Shaping an antibody against AlmF

The surface we are looking at belongs to AlmF, a glycine carrier protein of a lipid A modification system in Gammaproteobacteria. Our binder, an antibody Fv, covered a mostly helical patch where hydrophobic side chains sat beside acidic ones. All the structures and outcomes here were computed, not measured.

The target: MKQAIENILIERLQTSIEGISSILTNKFFDEFDSFSFIDIVAKVESQFSAQINLFDMPLTMESSVNEVIDWLVSEVGE

The starting antibody: VH: QVQLQESGPGLVKPSETLSLTCTVSGYSITSSYEWNWIRQPFGKGLEWMGYITGKGRTKFNPSLKNRVTISRDTSKNQFSLKLSSVTAADTAVYYCARFGPLPGLAYWGQGTTVTVSS VL: DIQMTQSPSSLSASVGDRVTITCRASQDISKYLNWYQQKPGKAPKLLIYYASSLESGVPSRFSGSGSGTDYTFTISSLQPEDIATYFCQQYFSIPVTFGGGTKLEIK

A model of the two together, with the target as the first chain:
């Protein structure tokens, strides 16, 4: 589940698993703009048949890439 | 209190470049938000022109892509619009706006009118 | 590009009336839709985000609903200060696009 979400980010950035690992502690919104975030959420919803209200998220503009991934994992059930 | 203020010439001659600046106070433009330019011809709808991110990445409306440049001066906390080769069709009120907090355009400048006339 | 078709283009109603405005998106926008109020000579003011969430400080007589391609904005009891033009706006994908607007007048 976490790997599947990481794969969505890898494709979005056109990078590798090592590339994602290198940015896990970076601010998510420094790496992805708001429209990228919405697209990522939509892809996660589609792949896992989930509904995610990003306005209920416990995240801020300071949240790391890893914190966003962990939140998405929690939203899809694992 | 985030505040945005547009500035620039109100009159631009056809074929020239329209140049506007947005001065931002109360928040740094290097933050992770999107800093937008939006225009509205009189009595007509709004048209999104593009944005620059806190990291300096840009996105533009495809309908305008070869004419629009958005840049920033982080030392002055300003971002700017250039629209080349203007015609009378570019006469509008121009707004700068911050996208956010996610998800909305909640912070707008007052707008500045630009007239394209010979 | 996602086109936003807003109707009606103008509307006249009395104080106290329920007012309904609709927007249809050319594709599913997953509730990434905002509603704005614009008074003459002023910038748009955000009223509703994510189709149905009320922006801070906005009176509860304003509401939004919808999903997929069809979205509705409602004023439950029209007030004199609600004279304005109202716009929907999708932010599901770039380019960001707006509805054509609804000019609301009071009889």
């Amino acid at each position: 589940m976490k790997q599947a979400i990481e794969n969505i980010l890898i494709e979005r950035l056109q990078t590798s698993i090592e590339g994602i690992s290198s940015i896990l502690t970076n601010k998510f919104f420094d790496e992805f703009d708001s429209f990228s975030f919405i697209d990522i959420v939509a892809k996660v919803e589609s792949q896992f048949s989930a509904q995610i209200n990003l306005f209920d998220m416990p995240l801020t503009m300071e949240s790391s890439v890893n914190e966003v991934i962990d939140w998405l994992v929690s939203e899809v059930g694992e | 209190q985030v505040q945005l203020q547009e500035s620039g010439p109100g009159l631009v001659k056809p074929s020239e470049t329209l140049s506007l600046t947005c001065t931002v106070s109360g928040y740094s433009i290097t933050s992770s938000y999107e800093w937008n330019w939006i225009r509205q011809p009189f009595g007509k709808g709004l048209e999104w022109m593009g944005y620059i991110t806190g990291k300096g990445r840009t996105k533009f409306n495809p309908s305008l892509k070869n004419r629009v440049t958005i840049s920033r001066d982080t030392s002055k906390n300003q971002f700017s619009l250039k629209l080349s080769s203007v015609t009378a069709a570019d006469t509008a009120v121009y707004y700068c706006a911050r996208f956010g907090p996610l998800p909305g355009l909640a912070y707008w400048g007052q707008g500045t009118t630009v007239t394209v006339s010979s | 590009d996602i086109q936003m078709t807003q109707s009606p283009s103008s509307l006249s109603a009395s104080v106290g009336d329920r007012v309904t405005i609709t927007c249809r998106a050319s594709q599913d926008i997953s509730k990434y839709l905002n509603w704005y109020q614009q008074k003459p000579g002023k910038a748009p003011k955000l009223l509703i985000y994510y189709a149905s969430s009320l922006e801070s400080g906005v009176p509860s007589r304003f509401s939004g609903s919808g999903s997929g391609t069809d979205y509705t904005f409602t004023i439950s009891s029209l007030q004199p200060e609600d004279i304005a033009t109202y716009f929907c706006q999708q932010y599901f994908s770039i380019p960001v696009t707006f509805g054509g607007g609804t000019k609301l007048e009071i009889k």

Numbering runs sequentially along each chain, and antibody residues are marked VH or VL. Each variant was made from the best design so far, the incumbent, and compared with it.

We began with VH S32N, VH T53I and VL Y91L, whose joint effect was a reduction in predicted binding. VL Tyr91 had rested against target Ile38 and Phe55, whereas leucine only grazed the surface. VH Asn32 made hydrogen bonds to the target backbone, and VH position 53 remained marginal. The lost aromatic packing was a plausible cause, though not an isolated one.

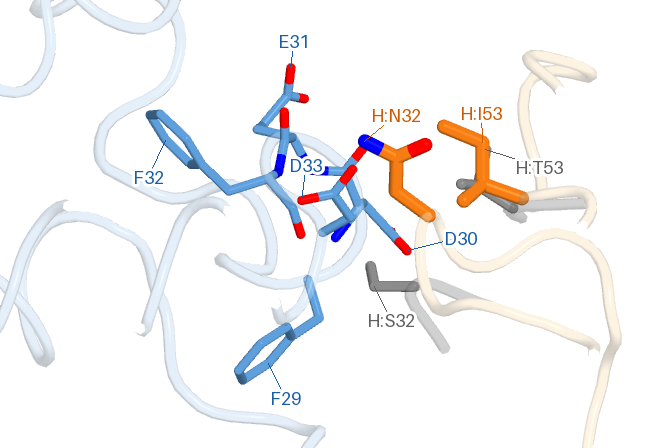
VH S32N and T53I near target Phe29, Asp30 and Asp33, with old side chains gray, new ones orange and target residues blue. Throughout, dashed lines are the polar contacts of just the one model drawn; a bond that most other predictions lack is treated as absent in the text.

The VL Y32L, Y49R and Y50L variant was predicted to bind worse. The three tyrosines had together covered target Ile38, Asn53, Leu54 and Phe55. VL Leu50 still packed there, but VL Leu32 hardly reached and VL Arg49 found no lasting partner. Broad rings may have suited this hydrophobic patch better.

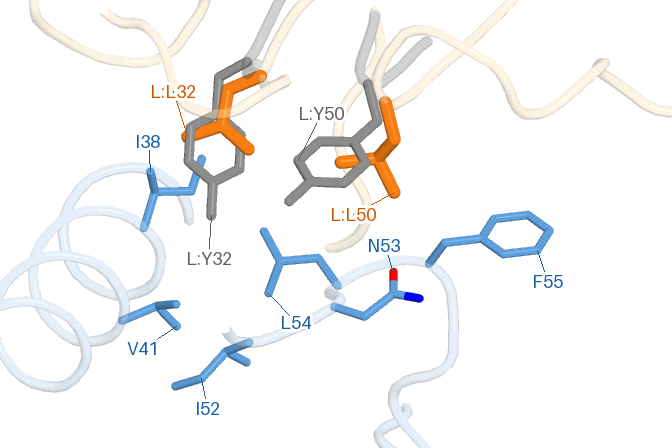
VL Y50L and Y32L beside target Ile38, Leu54 and Phe55.

With VH E34K, VH Y51S and VL F92N, the expected affinity was far lower. VH Glu34 had hydrogen-bonded to target Ser34 and VH Tyr51 to target Asp33, while VL Phe92 lay against target Ala42. The variant could not be placed reliably on AlmF, so we had no new contacts to read.

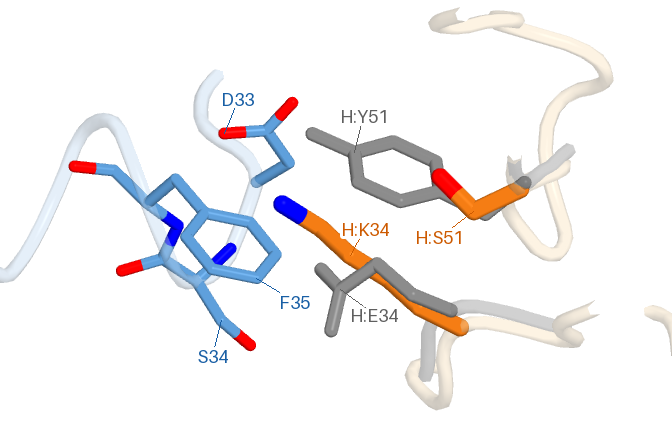
VH E34K and Y51S, laid onto the incumbent's pose, with target Asp33, Ser34 and Phe35.

The effect of VH K55A alone was to reduce modelled binding. This CDR-H2 lysine had leaned on target Asp30, which alanine scarcely reached, and VH Phe99 lost its packing against target Ser34. In this setting, a long, positive side chain may have been useful beside the acid.

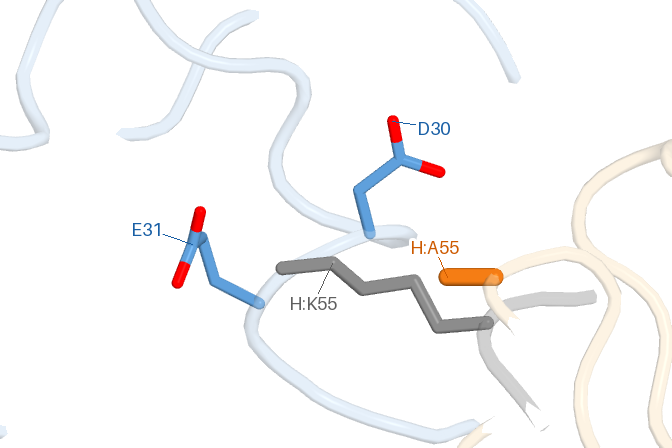
VH K55A beside target Asp30 and Glu31.

The VH Y33F, VL Y50I and VL V96T variant bound worse in the prediction. VH Phe33 kept target Met61, and VL Thr96 kept target Phe35. VL Ile50, however, traded target Asn53 and Phe55 for Leu54, and VH Phe99 came away from target Ser34 and Phe35. Either shift could have mattered.

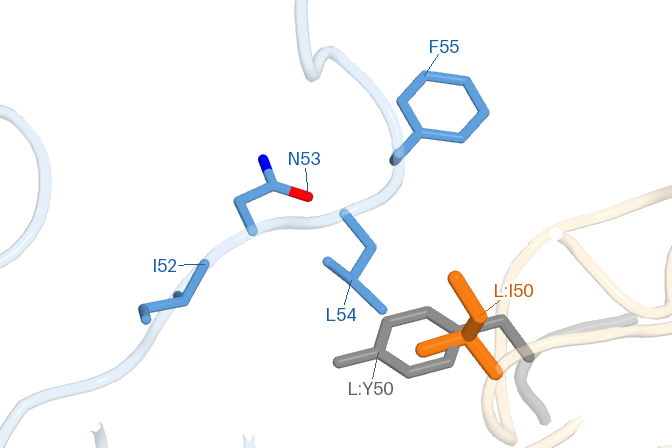
VL Y50I beside target Asn53, Leu54 and Phe55.

For VH S32L, Y33G and E34N, neighbours in CDR-H1, computed affinity was much lower. The original stretch had packed against target Phe29 and Met61 and hydrogen-bonded to Asp30 and Ser34. With all three replaced, no trustworthy arrangement of the complex emerged, and the starting antibody remained the incumbent.

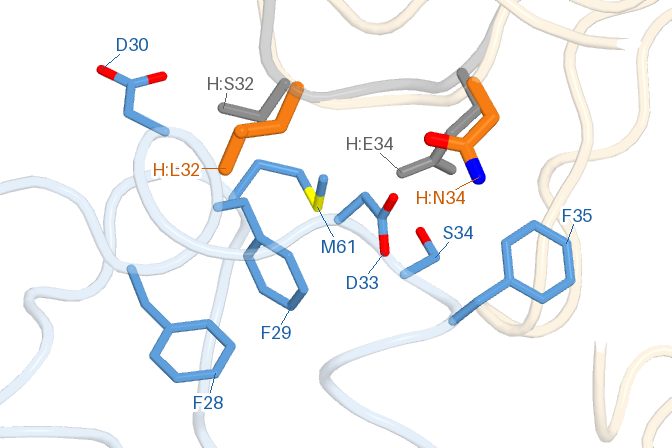
VH S32L and E34N, laid onto the incumbent's pose, with target Phe29, Asp30, Asp33 and Ser34.

Next came VH S32G, VH K55A and VL I94P, and their effect was an improvement in predicted binding. Glycine gave up the serine's hydrogen bond to target Asp30, but VH Ala55 now packed against that residue. VL Pro94 kept target Phe35, and VH Pro101 gained target Phe37. Remember that VH K55A had been unfavorable alone, so its companions apparently offset or altered its effect. All three were carried forward.

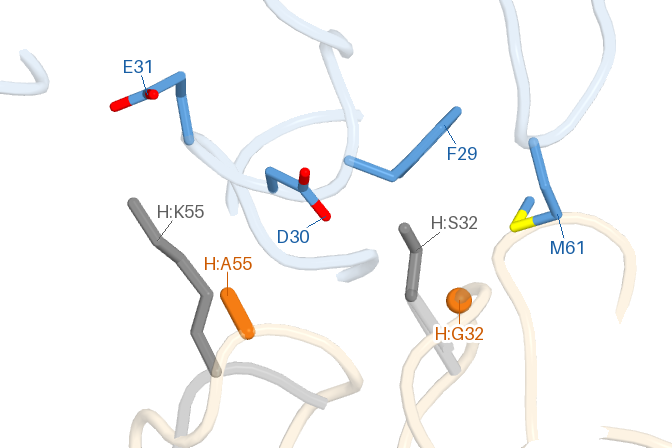
VH S32G and K55A with target Phe29, Asp30 and Met61.

The VH A55N, VL Y32Q and VL Y91V variant was modelled to bind worse than this new incumbent. VH Asn55 hydrogen-bonded to the backbone of target Asp30, and VL Lys31 gained a salt bridge to target Glu45. But VL Gln32 lost target Leu54, VL Val91 exchanged target Ile38 for Phe35, and VH Pro101 left target Ser34 and Phe37. The polar gains seemingly did not repay the lost packing.

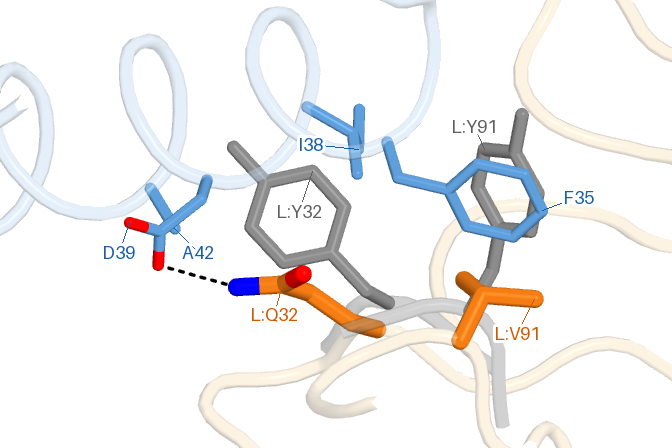
VL Y32Q and Y91V with target Phe35, Ile38 and Ala42.

With VH E34Y alone, predicted affinity was far lower. The glutamate had hydrogen-bonded to both the backbone and the side chain of target Ser34, and with tyrosine there was no dependable binding mode. The variants carrying lysine or asparagine here had fared likewise, suggesting that this carboxylate's reach and hydrogen bonds anchored the complex.

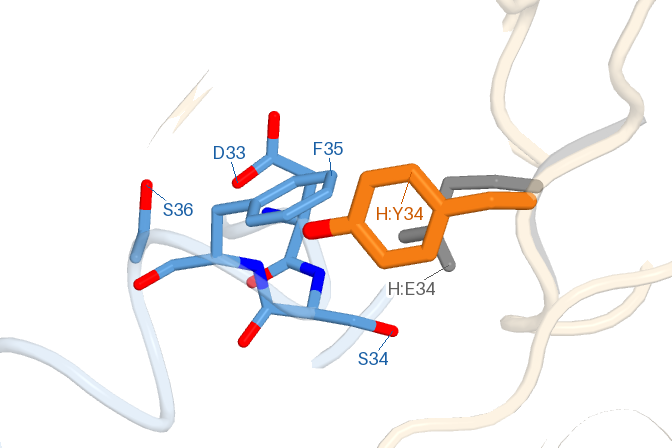
VH E34Y, laid onto the incumbent's pose, with target Asp33, Ser34 and Phe35.

The computed effect of VH G100D was improved binding, and the mutation was kept. The glycine had only brushed target Ser34, and the aspartate made no persistent contact, although VL Tyr50 gained packing against target Leu54. Perhaps the mutation steadied CDR-H3, but direct contacts did not explain the gain.

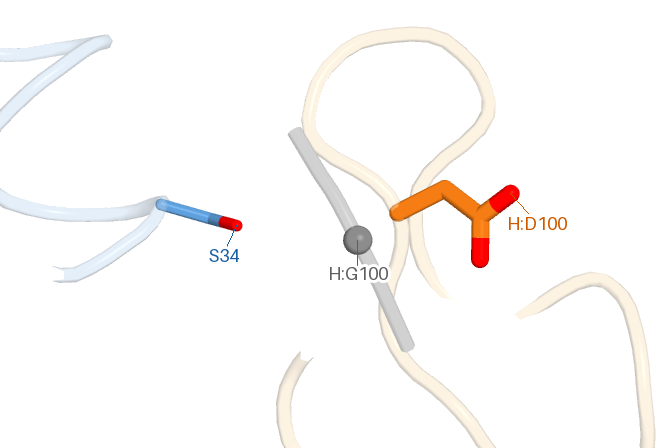
VH G100D near target Ser34.

The VH Y33F, VL Y50I and VL V96M variant was predicted to bind far worse. VL Tyr50 had covered target Leu54 and Phe55, while isoleucine merely skimmed Leu54. VH Phe33 added target Phe29 and VL Met96 kept target Phe35, but CDR-H3 lost packing against target Ile38 and Met61. This resembled the earlier variant with VH Y33F and VL Y50I, though neither mutation was ever tested alone.

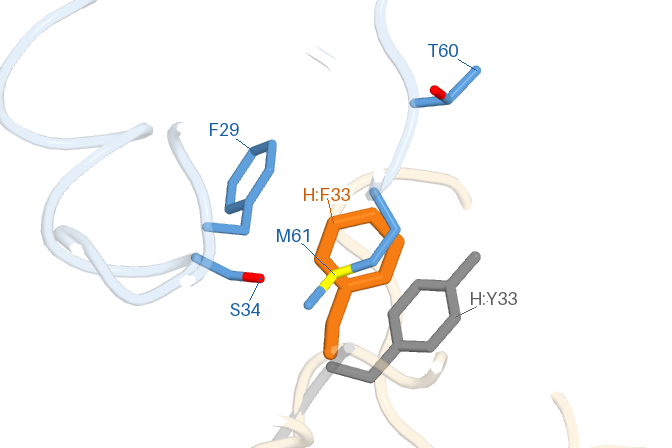
VH Y33F with target Phe29 and Met61.

For VH G54S, the expected affinity was about the same. Glycine had made no regular contact, and serine only grazed target Phe29 and Asp30, so this peripheral position seemed to tolerate a small side chain without profiting from it. The incumbent stayed.

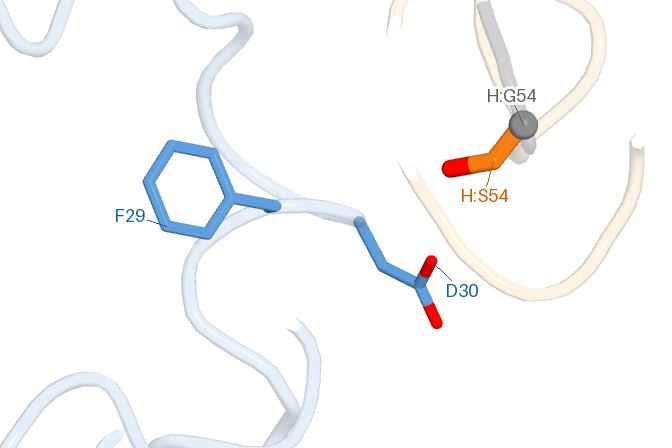
VH G54S near target Phe29 and Asp30.

The effect of VH Y27F, VH R57G and VL Y32R was a large reduction in modelled binding. VL Arg32 formed a salt bridge with target Glu45 and a hydrogen bond to the backbone of target Ile38. Yet it abandoned target Leu54, and VL Tyr50 lost both that residue and target Phe55. Removing VH Arg57 also cost a hydrogen bond to the backbone of target Asp30, while VH position 27 had been marginal anyway. Once more, a salt bridge apparently could not cover the losses.

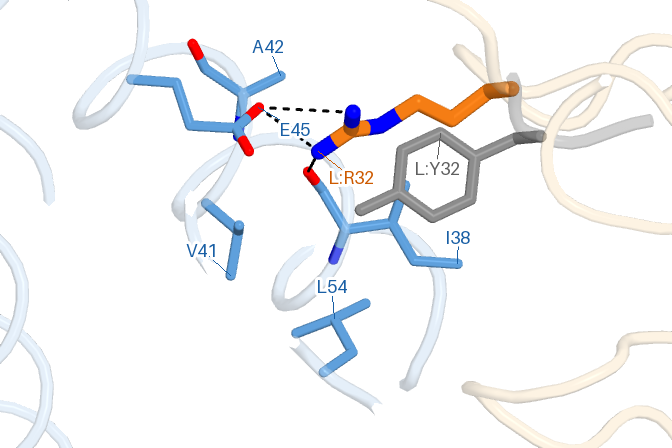
VL Y32R with target Ile38, Ala42, Glu45 and Leu54.

The VL P94L variant was computed to bind about as well as the incumbent, and proline stayed. Leucine sat against target Phe35 just as proline and isoleucine had, suggesting that several nonpolar shapes could serve here.

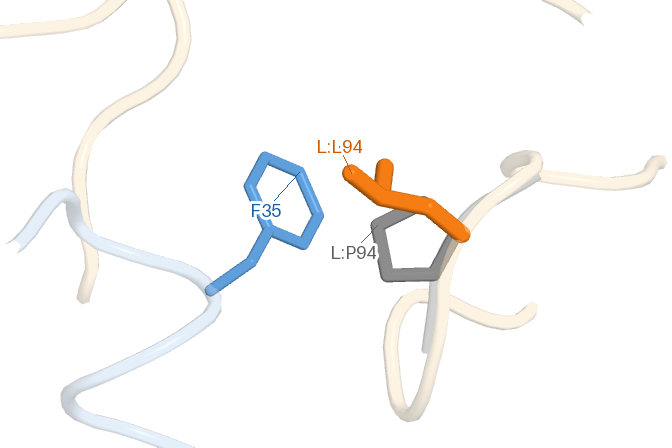
VL P94L beside target Phe35.

With VH K59Y, VH P103E and VL L33F, predicted affinity was higher, and all three were kept. None of these positions held a stable contact with AlmF before or after. However, VH Pro101 and VL Phe92 both gained packing against target Ile38. An indirect adjustment of the loops seemed plausible, with no way to credit a single mutation.

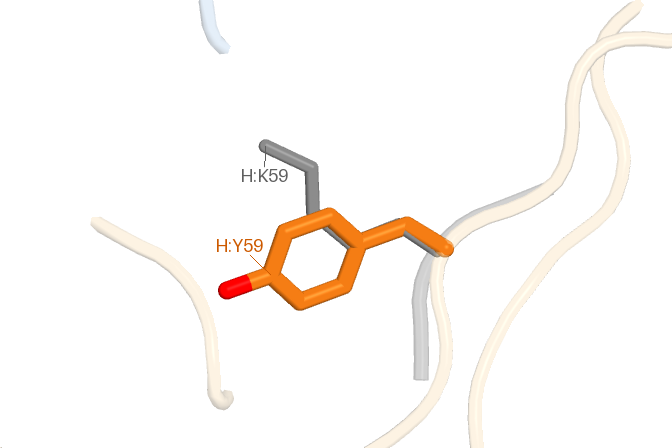
VH K59Y, with no target residue close enough to be drawn.

That variant was the best overall, predicted to bind far better than the start. It carried VH S32G, K55A, K59Y, G100D and P103E, together with VL L33F and I94P.

Its sequence: VH: QVQLQESGPGLVKPSETLSLTCTVSGYSITSGYEWNWIRQPFGKGLEWMGYITGAGRTYFNPSLKNRVTISRDTSKNQFSLKLSSVTAADTAVYYCARFDPLEGLAYWGQGTTVTVSS VL: DIQMTQSPSSLSASVGDRVTITCRASQDISKYFNWYQQKPGKAPKLLIYYASSLESGVPSRFSGSGSGTDYTFTISSLQPEDIATYFCQQYFSPPVTFGGGTKLEIK

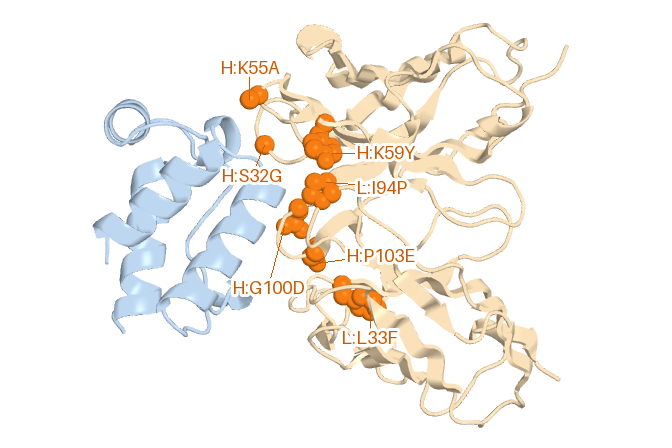
The whole final complex, with the target pale blue, the binder pale orange and side chains that differ from the start as orange spheres.

So what did AlmF want from a binder? The predictions favored a polar anchor, with glutamate at VH 34 hydrogen-bonding to target Ser34 despite the like charge of target Asp33 nearby. In the best design, VH Tyr51 and VH Arg57 added hydrogen bonds to target Asp33 and the backbone of target Asp30.

Around that anchor, they favored broad hydrophobic cover. Tyrosines at VL 32, 49, 50 and 91, along with VH Leu102, spanned target Ile38, Leu54 and Phe55. VH Phe99 and VH Pro101 between them covered target Phe35, Phe37 and Ile38, and nonpolar side chains at VL 94 and 96 met target Phe35. Loop positions with no direct contact were worth varying too.

What the predictions discouraged most clearly was replacing VH Glu34. Judging from combined mutations only, they also discouraged exchanging the VL tyrosines for smaller or charged side chains, even when a new salt bridge came with the exchange.